# Designing an antibody Fv against a GIY-YIG nuclease family protein

The starting design is an antibody Fv that lies across the strands and helices of a GIY-YIG nuclease family protein from the Bacteroidota/Chlorobiota group. All structures and binding outcomes here are computer predictions, not measurements.

Target: MNFVYVLKSQQDGKRYIGLTNNLEKRLRQHNSGKVKSTKNRRPFSLVYYEEFEDRSEAAQREKFFKTGKGREFLNNKLMVL

Starting design: VH: EVQLLESGGDLIQPGGSLRLSCAASGVSVSKSQMSWVRQAPGKGLEWVSIIEVLGETHYADSVKGRFTISRDNSKNTLYLQMHSLRAEDTAVYYCARFTRNSGFLVWGKGTTVTVSS VL: DIVMTQSPSFLSASVGDRVTITCRASQGILEFLAWYQQKPGKAPKLLIQAISTLRSGVPSRFSGSGSGTEFTLTISSLQPEDFATYYCQQNFSDSFTFGQGTKVEIK

The two are predicted to dock like this:
């Protein structure tokens, strides 16, 4: 199980992109303040995720989502939904 | 190897109720997107319902309000509870594993539901 | 709902022929396009994901292409075991839809 996930901060409206093997646990960690980098941006909602069979594929997808082209892809995907 | 096995298909009268089961192995139903897809005799494929990793559910308009997808994590089993069955619900019902990147990547053998008076 | 329209609905071809099936979406679906093969009496099988990526074990005579709203499945040299119905399917939205299917018969 390899999830690339996209959170949206309800405080600043900006995204956070991460990789995990347990989506439910990781979302709880973010919203309970256990993740230093997101503690001051809580609460978060999960707005998107993709599952990959291979960790390497998931890592490449996470890296892509953090590029300018990846942001454009997410804007396109999430604005139409 | 992921394997999905459906059961519970039957002959039933209009207005009746039925619960389909899908026993899974090689995959955790509680950590996966799981779906039901059906196929009426001689017809194409129609998506029915999905349960997301975090438990949110979605339904095709044709079954909304009549069907409920659920899972039992202790039995690693997916369910489709069907109520107010109609003749047009007659189909083979497939359990399927879904990912957004792949689509419906693993399918069961299907179980047949026939709704007829 | 995003409507998926396949063309043709039925075709008959000889072994060795190049076969092309077209799938059109009623709106853009990015790369979220899959192709399935279904033989009589069997469950569907995922052939191609993300427009063009072959699933493991799928013969290289199968290929997928397209972008935006128009997509194709090609069989470069049709084999007797390729007799089946083929479906496209979008997984862009949360209300997934299939094309109506293309039945391929071998002569």
């Amino acid at each position: 199980m390899n999830f690339v996930y996209v959170l949206k901060s309800q405080q600043d409206g900006k995204r956070y992109i991460g990789l995990t093997n347990n989506l439910e646990k990781r979302l709880r960690q973010h919203n309970s303040g256990k993740v230093k980098s997101t503690k001051n941006r809580r609460p978060f909602s999960l707005v998107y995720y993709e599952e990959f069979e291979d960790r390497s594929e998931a890592a490449q997808r996470e890296k892509f989502f953090k590029t300018g082209k990846g942001r454009e892809f997410l804007n396109n995907k999430l604005m139409v939904l | 190897e992921v394997q999905l096995l459906e059961s519970g298909g039957d002959l039933i009268q209009p207005g009746g109720s039925l619960r389909l089961s899908c026993a899974a192995s090689g995959v955790s139903v509680s950590k996966s997107q799981m779906s039901w897809v059906r196929q009426a005799p001689g017809k194409g494929l129609e998506w029915v319902s999905i349960i997301e990793v975090l438990g949110e559910t979605h339904y095709a308009d044709s079954v909304k309000g009549r069907f409920t997808i659920s899972r039992d994590n202790s039995k690693n089993t997916l369910y489709l509870q069907m109520h107010s069955l109609r003749a047009e619900d007659t189909a083979v019902y497939y359990c399927a594993r879904f990912t957004r990147n792949s689509g419906f990547l693993v399918w069961g053998k299907g179980t047949t539901v026939t709704v007829s008076s | 709902d995003i409507v998926m329209t396949q063309s043709p609905s039925f075709l008959s071809a000889s072994v060795g022929d190049r076969v092309t099936i077209t799938c059109r979406a009623s709106q853009g679906i990015l790369e979220f396009l899959a192709w399935y093969q279904q033989k009589p009496g069997k469950a569907p099988k995922l052939l191609i994901q993300a427009i063009s990526t072959l699933r493991s074990g799928v013969p290289s005579r199968f290929s997928g292409s397209g972008s935006g709203t128009e997509f194709t499945l090609t069989i470069s040299s049709l084999q007797p075991e390729d007799f089946a119905t083929y479906y496209c399917q979008q997984n862009f939205s949360d209300s997934f839809t299939f094309g109506q299917g293309t039945k391929v018969e071998i002569k």

Numbering runs sequentially along each chain. Binder residues are marked VH or VL, and unmarked residues belong to the target.

VH mainly covers the strand from Y48 to F52, with VH V53 against Y49 and VH R97 forming a salt bridge to E51. VL meets the helix bearing F73, N76 and K77. This design is the current lead until a variant improves on it.

## 1. VL F32Y/R55H

What does VL F32Y/R55H do to binding? Predicted affinity is about the same, so the starting design stays. VL Y32 keeps the ring against F73 and K77 and adds hydrogen bonds to Y48, E50 and R61, while VL H55 gives up the arginine's salt bridge to E53. Gain and loss may cancel.

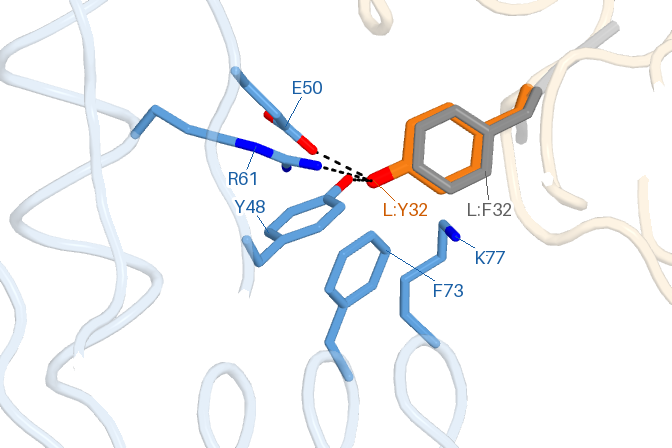
VL F32Y is shown near Y48, E50, R61, F73 and K77, with the old side chain gray, the new one orange and target residues blue. Only one of the repeated predictions is pictured each time, with dashes for its possible hydrogen bonds; a bond that most other predictions lack is treated as absent in the text.

## 2. VH T99N/R100D and VL F92Y

How does VH T99N/R100D with VL F92Y fare? Predicted affinity decreases sharply, and the variant is dropped. In the current lead, VH T99 touches E51, VH R100 lies against Y48, and VL F92 against K77. The variant cannot be placed reliably, but an aspartate near acidic E50 is one possible liability.

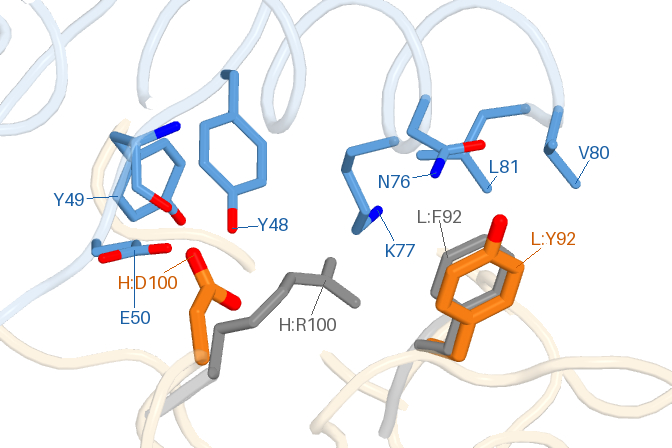
VH R100D and VL F92Y are overlaid on the earlier pose near Y48, E50, K77 and V80.

## 3. VH E52K/T99R

What follows from VH E52K/T99R? Predicted affinity hardly moves, and the current lead stands. VH K52 rests on Y49 without the glutamate's hydrogen bond. VH R99 still touches E51 and reaches E53 for a salt bridge, perhaps offsetting that loss and the parting of VH N101 from F52.

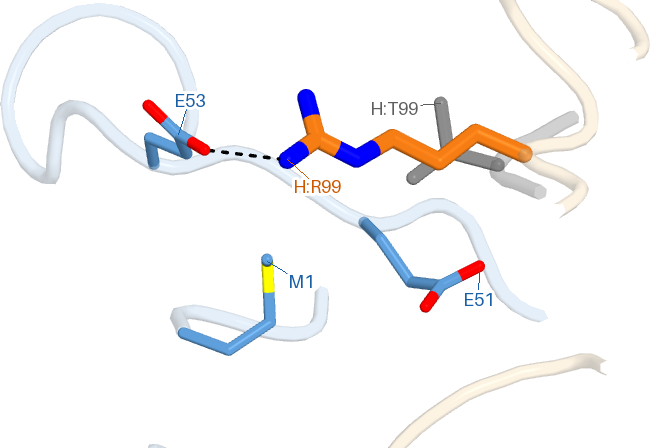
VH T99R is shown with M1, E51 and E53.

## 4. VH R100N and VL R55K

What happens with VH R100N and VL R55K? Predicted affinity increases, and this variant becomes the current lead. VH R100 holds a positive charge near K77, whereas neutral VH N100 keeps the Y48 contact and hydrogen bonds to the Y49 backbone. VH N101 also gains a bond to the E51 backbone.

VL K55 loses the E53 salt bridge, so relieved repulsion and a better grip on the strand seem the likelier causes, although neither substitution is tested alone.

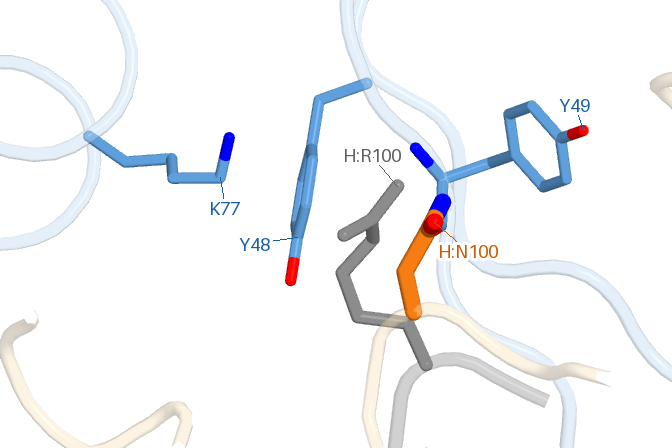
VH R100N is shown with Y48, Y49 and K77.

## 5. VH R97T/F98Y and VL E31D

Where does VH R97T/F98Y with VL E31D leave binding? Predicted affinity decreases steeply, and none of these substitutions is kept. No dependable pose emerges. Threonine cannot replace the VH R97 salt bridge to E51, and aspartate may fall short of R61, the partner of VL E31. VH F98 only grazes E51, leaving its role unclear.

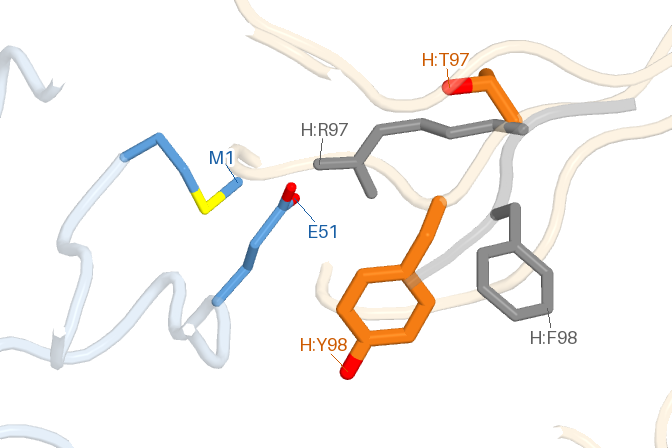
VH R97T/F98Y is overlaid on the earlier pose beside M1 and E51.

## 6. VH S28T/V53I and VL D94R

How does binding respond to VH S28T/V53I with VL D94R? Predicted affinity increases, and all three substitutions carry forward. VH V53 touches L23 and Y49, while the larger VH I53 sits against F3 and Y49 and may fill this hydrophobic patch better. The other two positions make no lasting contact before or after, so the contacts explain the gain only weakly.

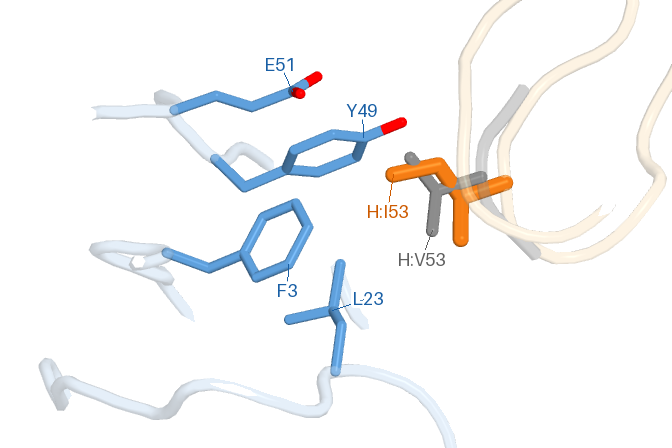
VH V53I is shown among F3, L23, Y49 and E51.

## 7. VH R97K and VL L30Q/F32D

What is the effect of VH R97K with VL L30Q/F32D? Predicted affinity is essentially unchanged, so variant 6 remains the current lead. Lysine preserves the E51 salt bridge. VL Q30 loses the leucine's K77 contact but hydrogen bonds to N76 and the F73 backbone. VL D32 trades aromatic packing for a salt bridge to K77, so polar contacts apparently can compensate on this helix.

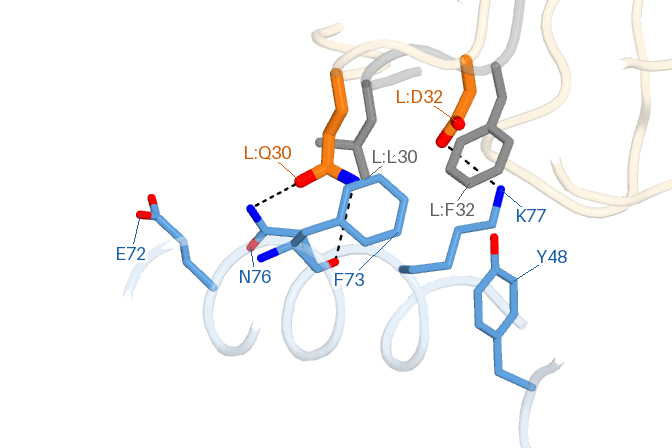
VL L30Q/F32D is shown with Y48, F73, N76 and K77.

## 8. VH R97G and VL F32L

What comes of VH R97G with VL F32L? There is a large decrease in predicted affinity, and the variant is discarded with its pose uncertain. Glycine removes the charge that pairs with E51, and leucine replaces a ring lying against Y48, F73 and K77. Together with variants 5 and 7, this suggests that VH position 97 needs a positive charge.

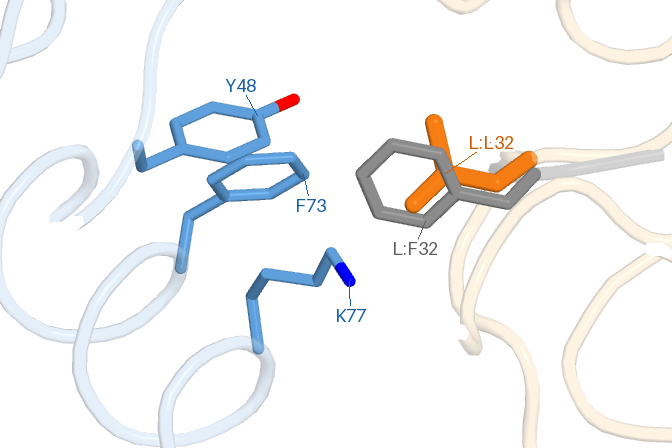
VL F32L is overlaid on the earlier pose near Y48, F73 and K77.

## 9. VH I53K/L54Y and VL E31V

How does VH I53K/L54Y with VL E31V compare? Predicted affinity decreases greatly, leaving the current lead in place. The variant has no trustworthy pose. Lysine would bring a charge to F3 and Y49, tyrosine might crowd the leucine's site by E24 and L46, and valine cannot pair with R61. Any of these could contribute.

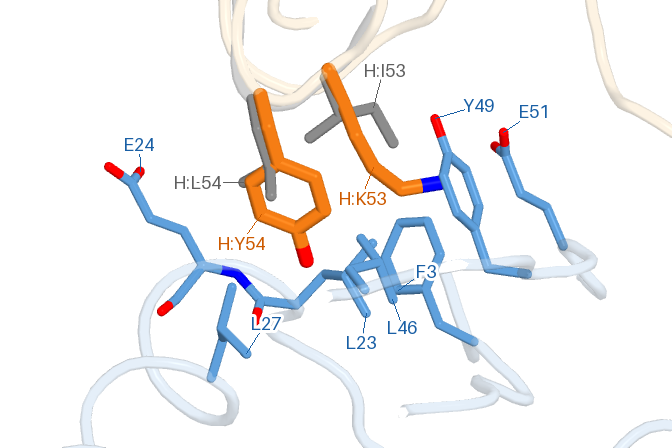
VH I53K/L54Y is overlaid on the earlier pose near F3, E24, L46 and Y49.

## 10. VH E52M/T99R/N100R

What does VH E52M/T99R/N100R bring? A marked decrease in predicted affinity rules it out, and its placement is unresolved. VH E52 only brushes Y49 in the current lead, and VH T99 touches E51. Restoring VH R100 probably forfeits the bond to the Y49 backbone and renews repulsion from K77. Each arginine is tolerated in an earlier design, so their combination or the methionine may be responsible.

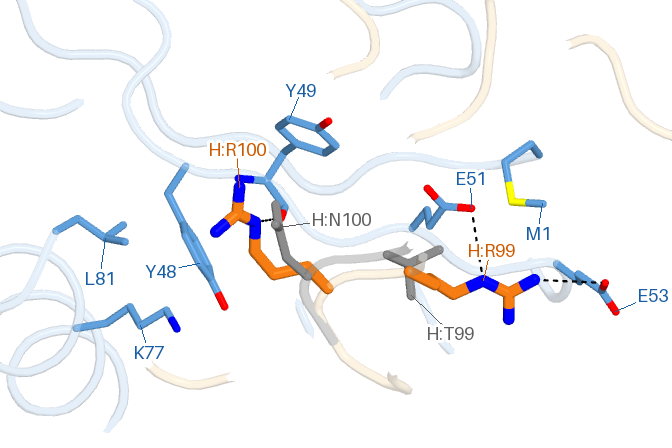
VH T99R/N100R is shown with Y48, Y49, E51, E53 and K77.

## 11. VH I53E and VL L30F/F32E

What happens under VH I53E with VL L30F/F32E? Predicted affinity decreases substantially, and the variant is set aside. VH E53 hydrogen bonds to Y49 but loses F3, and VL F30 loses K77. VL E32 forms a salt bridge with K77 yet, unlike the shorter aspartate of variant 7, comes close to E50. VL E31 also leaves R61. Poorly placed negative charges plausibly outweigh the new bonds.

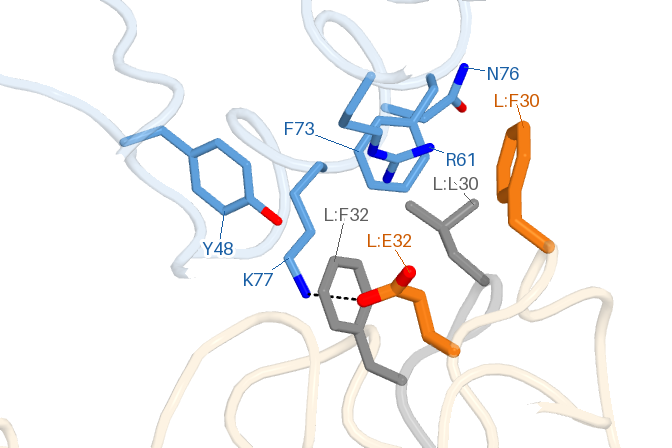
VL L30F/F32E is shown with Y48, R61, F73, N76 and K77.

## 12. VH T99E and VL L30Y/E31T

How does VH T99E with VL L30Y/E31T turn out? Predicted affinity decreases by a wide margin, so variant 6 still leads. VH E99 sets a negative charge against E51, a likely source of repulsion, and VH N101 loses its bond to that residue's backbone. VL Y30 gains a hydrogen bond to N76 but leaves K77, while VL T31 gives up the glutamate's contacts with R61 and F73.

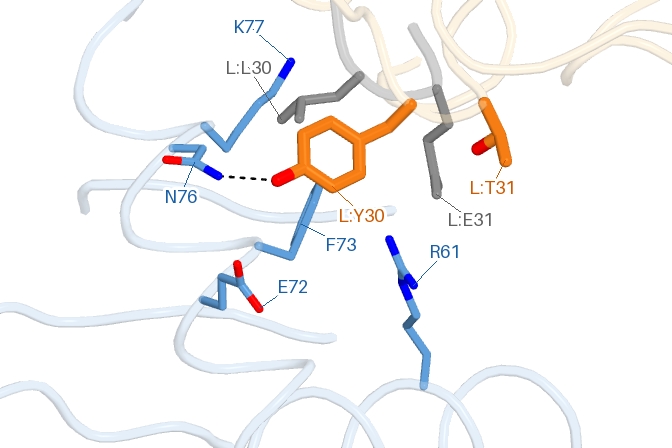
VL L30Y/E31T is shown with R61, F73, N76 and K77.

## 13. VH N101Y and VL L30W/F92N

What results from VH N101Y with VL L30W/F92N? Predicted affinity decreases, and the substitutions are not retained. VH Y101 spreads over E50, F52 and R61 but loses the bond to the E51 backbone, and the VH R97 salt bridge disappears. VL W30 shifts from N76 and K77 toward E72. VL N92 keeps its backbone bond to K77 without the ring's packing, so both chains appear to lose some grip.

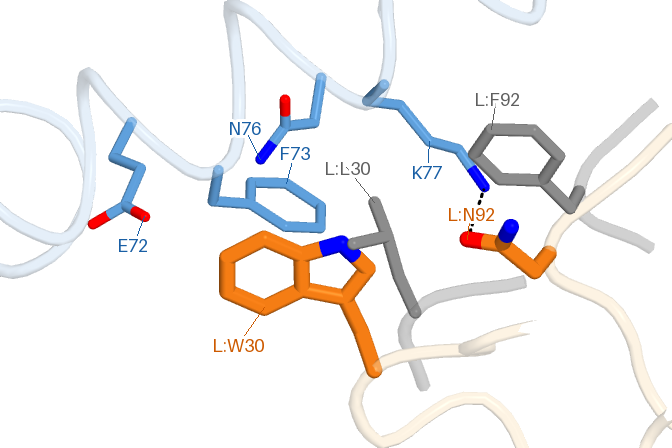
VL L30W/F92N is shown with E72, F73, N76 and K77.

## 14. VL L30N/F92W/F96L

What does VL L30N/F92W/F96L change? Predicted affinity increases, making this the current lead. Where VL F92 touches only K77, VL W92 covers F73, N76, K77 and V80 and keeps the backbone bond. VL N30 retains only F73, perhaps making room for the indole, and VL position 96 stays off the target.

VL S93 and VL R94 now engage V80. This broader coverage probably outweighs the loss of the VL E31 contacts, including the R61 salt bridge.

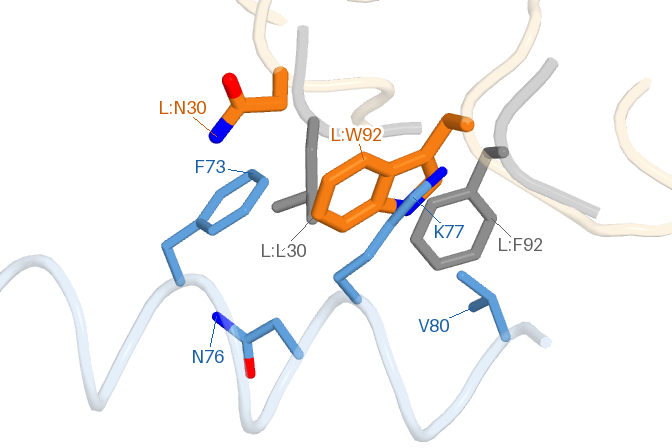
VL L30N/F92W is shown with F73, N76, K77 and V80.

## 15. VH I53M/L54Y and VL S93Q

What follows from VH I53M/L54Y with VL S93Q? Predicted affinity decreases heavily, and variant 14 holds. VH M53 gains L46 but loses F3 and the backbone bond to Y49, while VH Y54 moves from E24 to L27. VL Q93 still touches V80, but VL R94 lets go of V80 and L81. The larger VH side chains may unseat their loop.

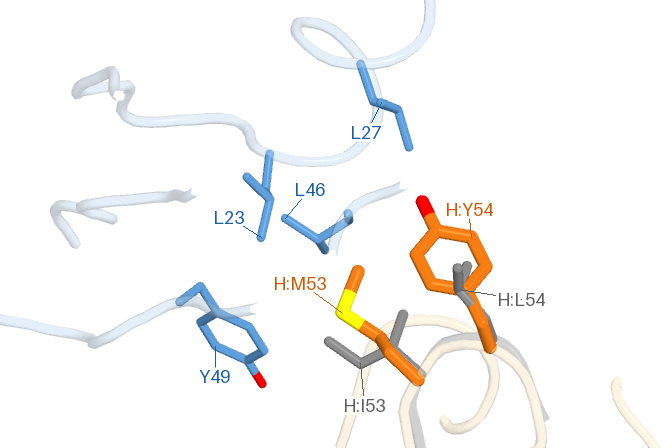
VH I53M/L54Y is shown near L23, L27, L46 and Y49, with the earlier binder overlaid on the new pose.

## What the target asks of a binder

Variant 14 is the best overall, with a far higher predicted affinity than the start and a confidently modelled interface. It carries VH S28T/V53I/R100N and VL L30N/R55K/F92W/D94R/F96L.

Final design: VH: EVQLLESGGDLIQPGGSLRLSCAASGVTVSKSQMSWVRQAPGKGLEWVSIIEILGETHYADSVKGRFTISRDNSKNTLYLQMHSLRAEDTAVYYCARFTNNSGFLVWGKGTTVTVSS VL: DIVMTQSPSFLSASVGDRVTITCRASQGINEFLAWYQQKPGKAPKLLIQAISTLKSGVPSRFSGSGSGTEFTLTISSLQPEDFATYYCQQNWSRSLTFGQGTKVEIK

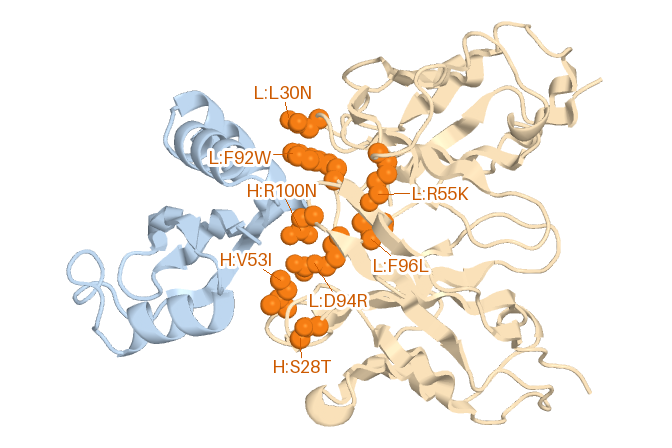
The final complex shows the target in pale blue and the binder in pale orange, with side chains that differ from the start as orange spheres.

Because every variant combines substitutions, preferences at single positions are inferences. Along the strand, the predictions favor arginine or lysine at VH 97 to pair with E51, and neutral asparagines at VH 100 and 101 to bond with the target backbone. For the patch around F3, L23, L46 and Y49, they favor branched hydrophobic side chains, isoleucine at VH 53 and leucine at VH 54.

On the helix from F73 to V80, they favor tryptophan at VL 92 beside a small residue at VL 30. VL 32 accepts phenylalanine, tyrosine or aspartate. The salt bridges to E53 and R61 appear dispensable, although every variant that replaces VL E31 fares poorly.

The predictions argue against removing the charge at VH 97, placing acids near E50 and E51, and using charged or longer side chains at VH 53. They also disfavor aromatic rings at VH 54 and VL 30.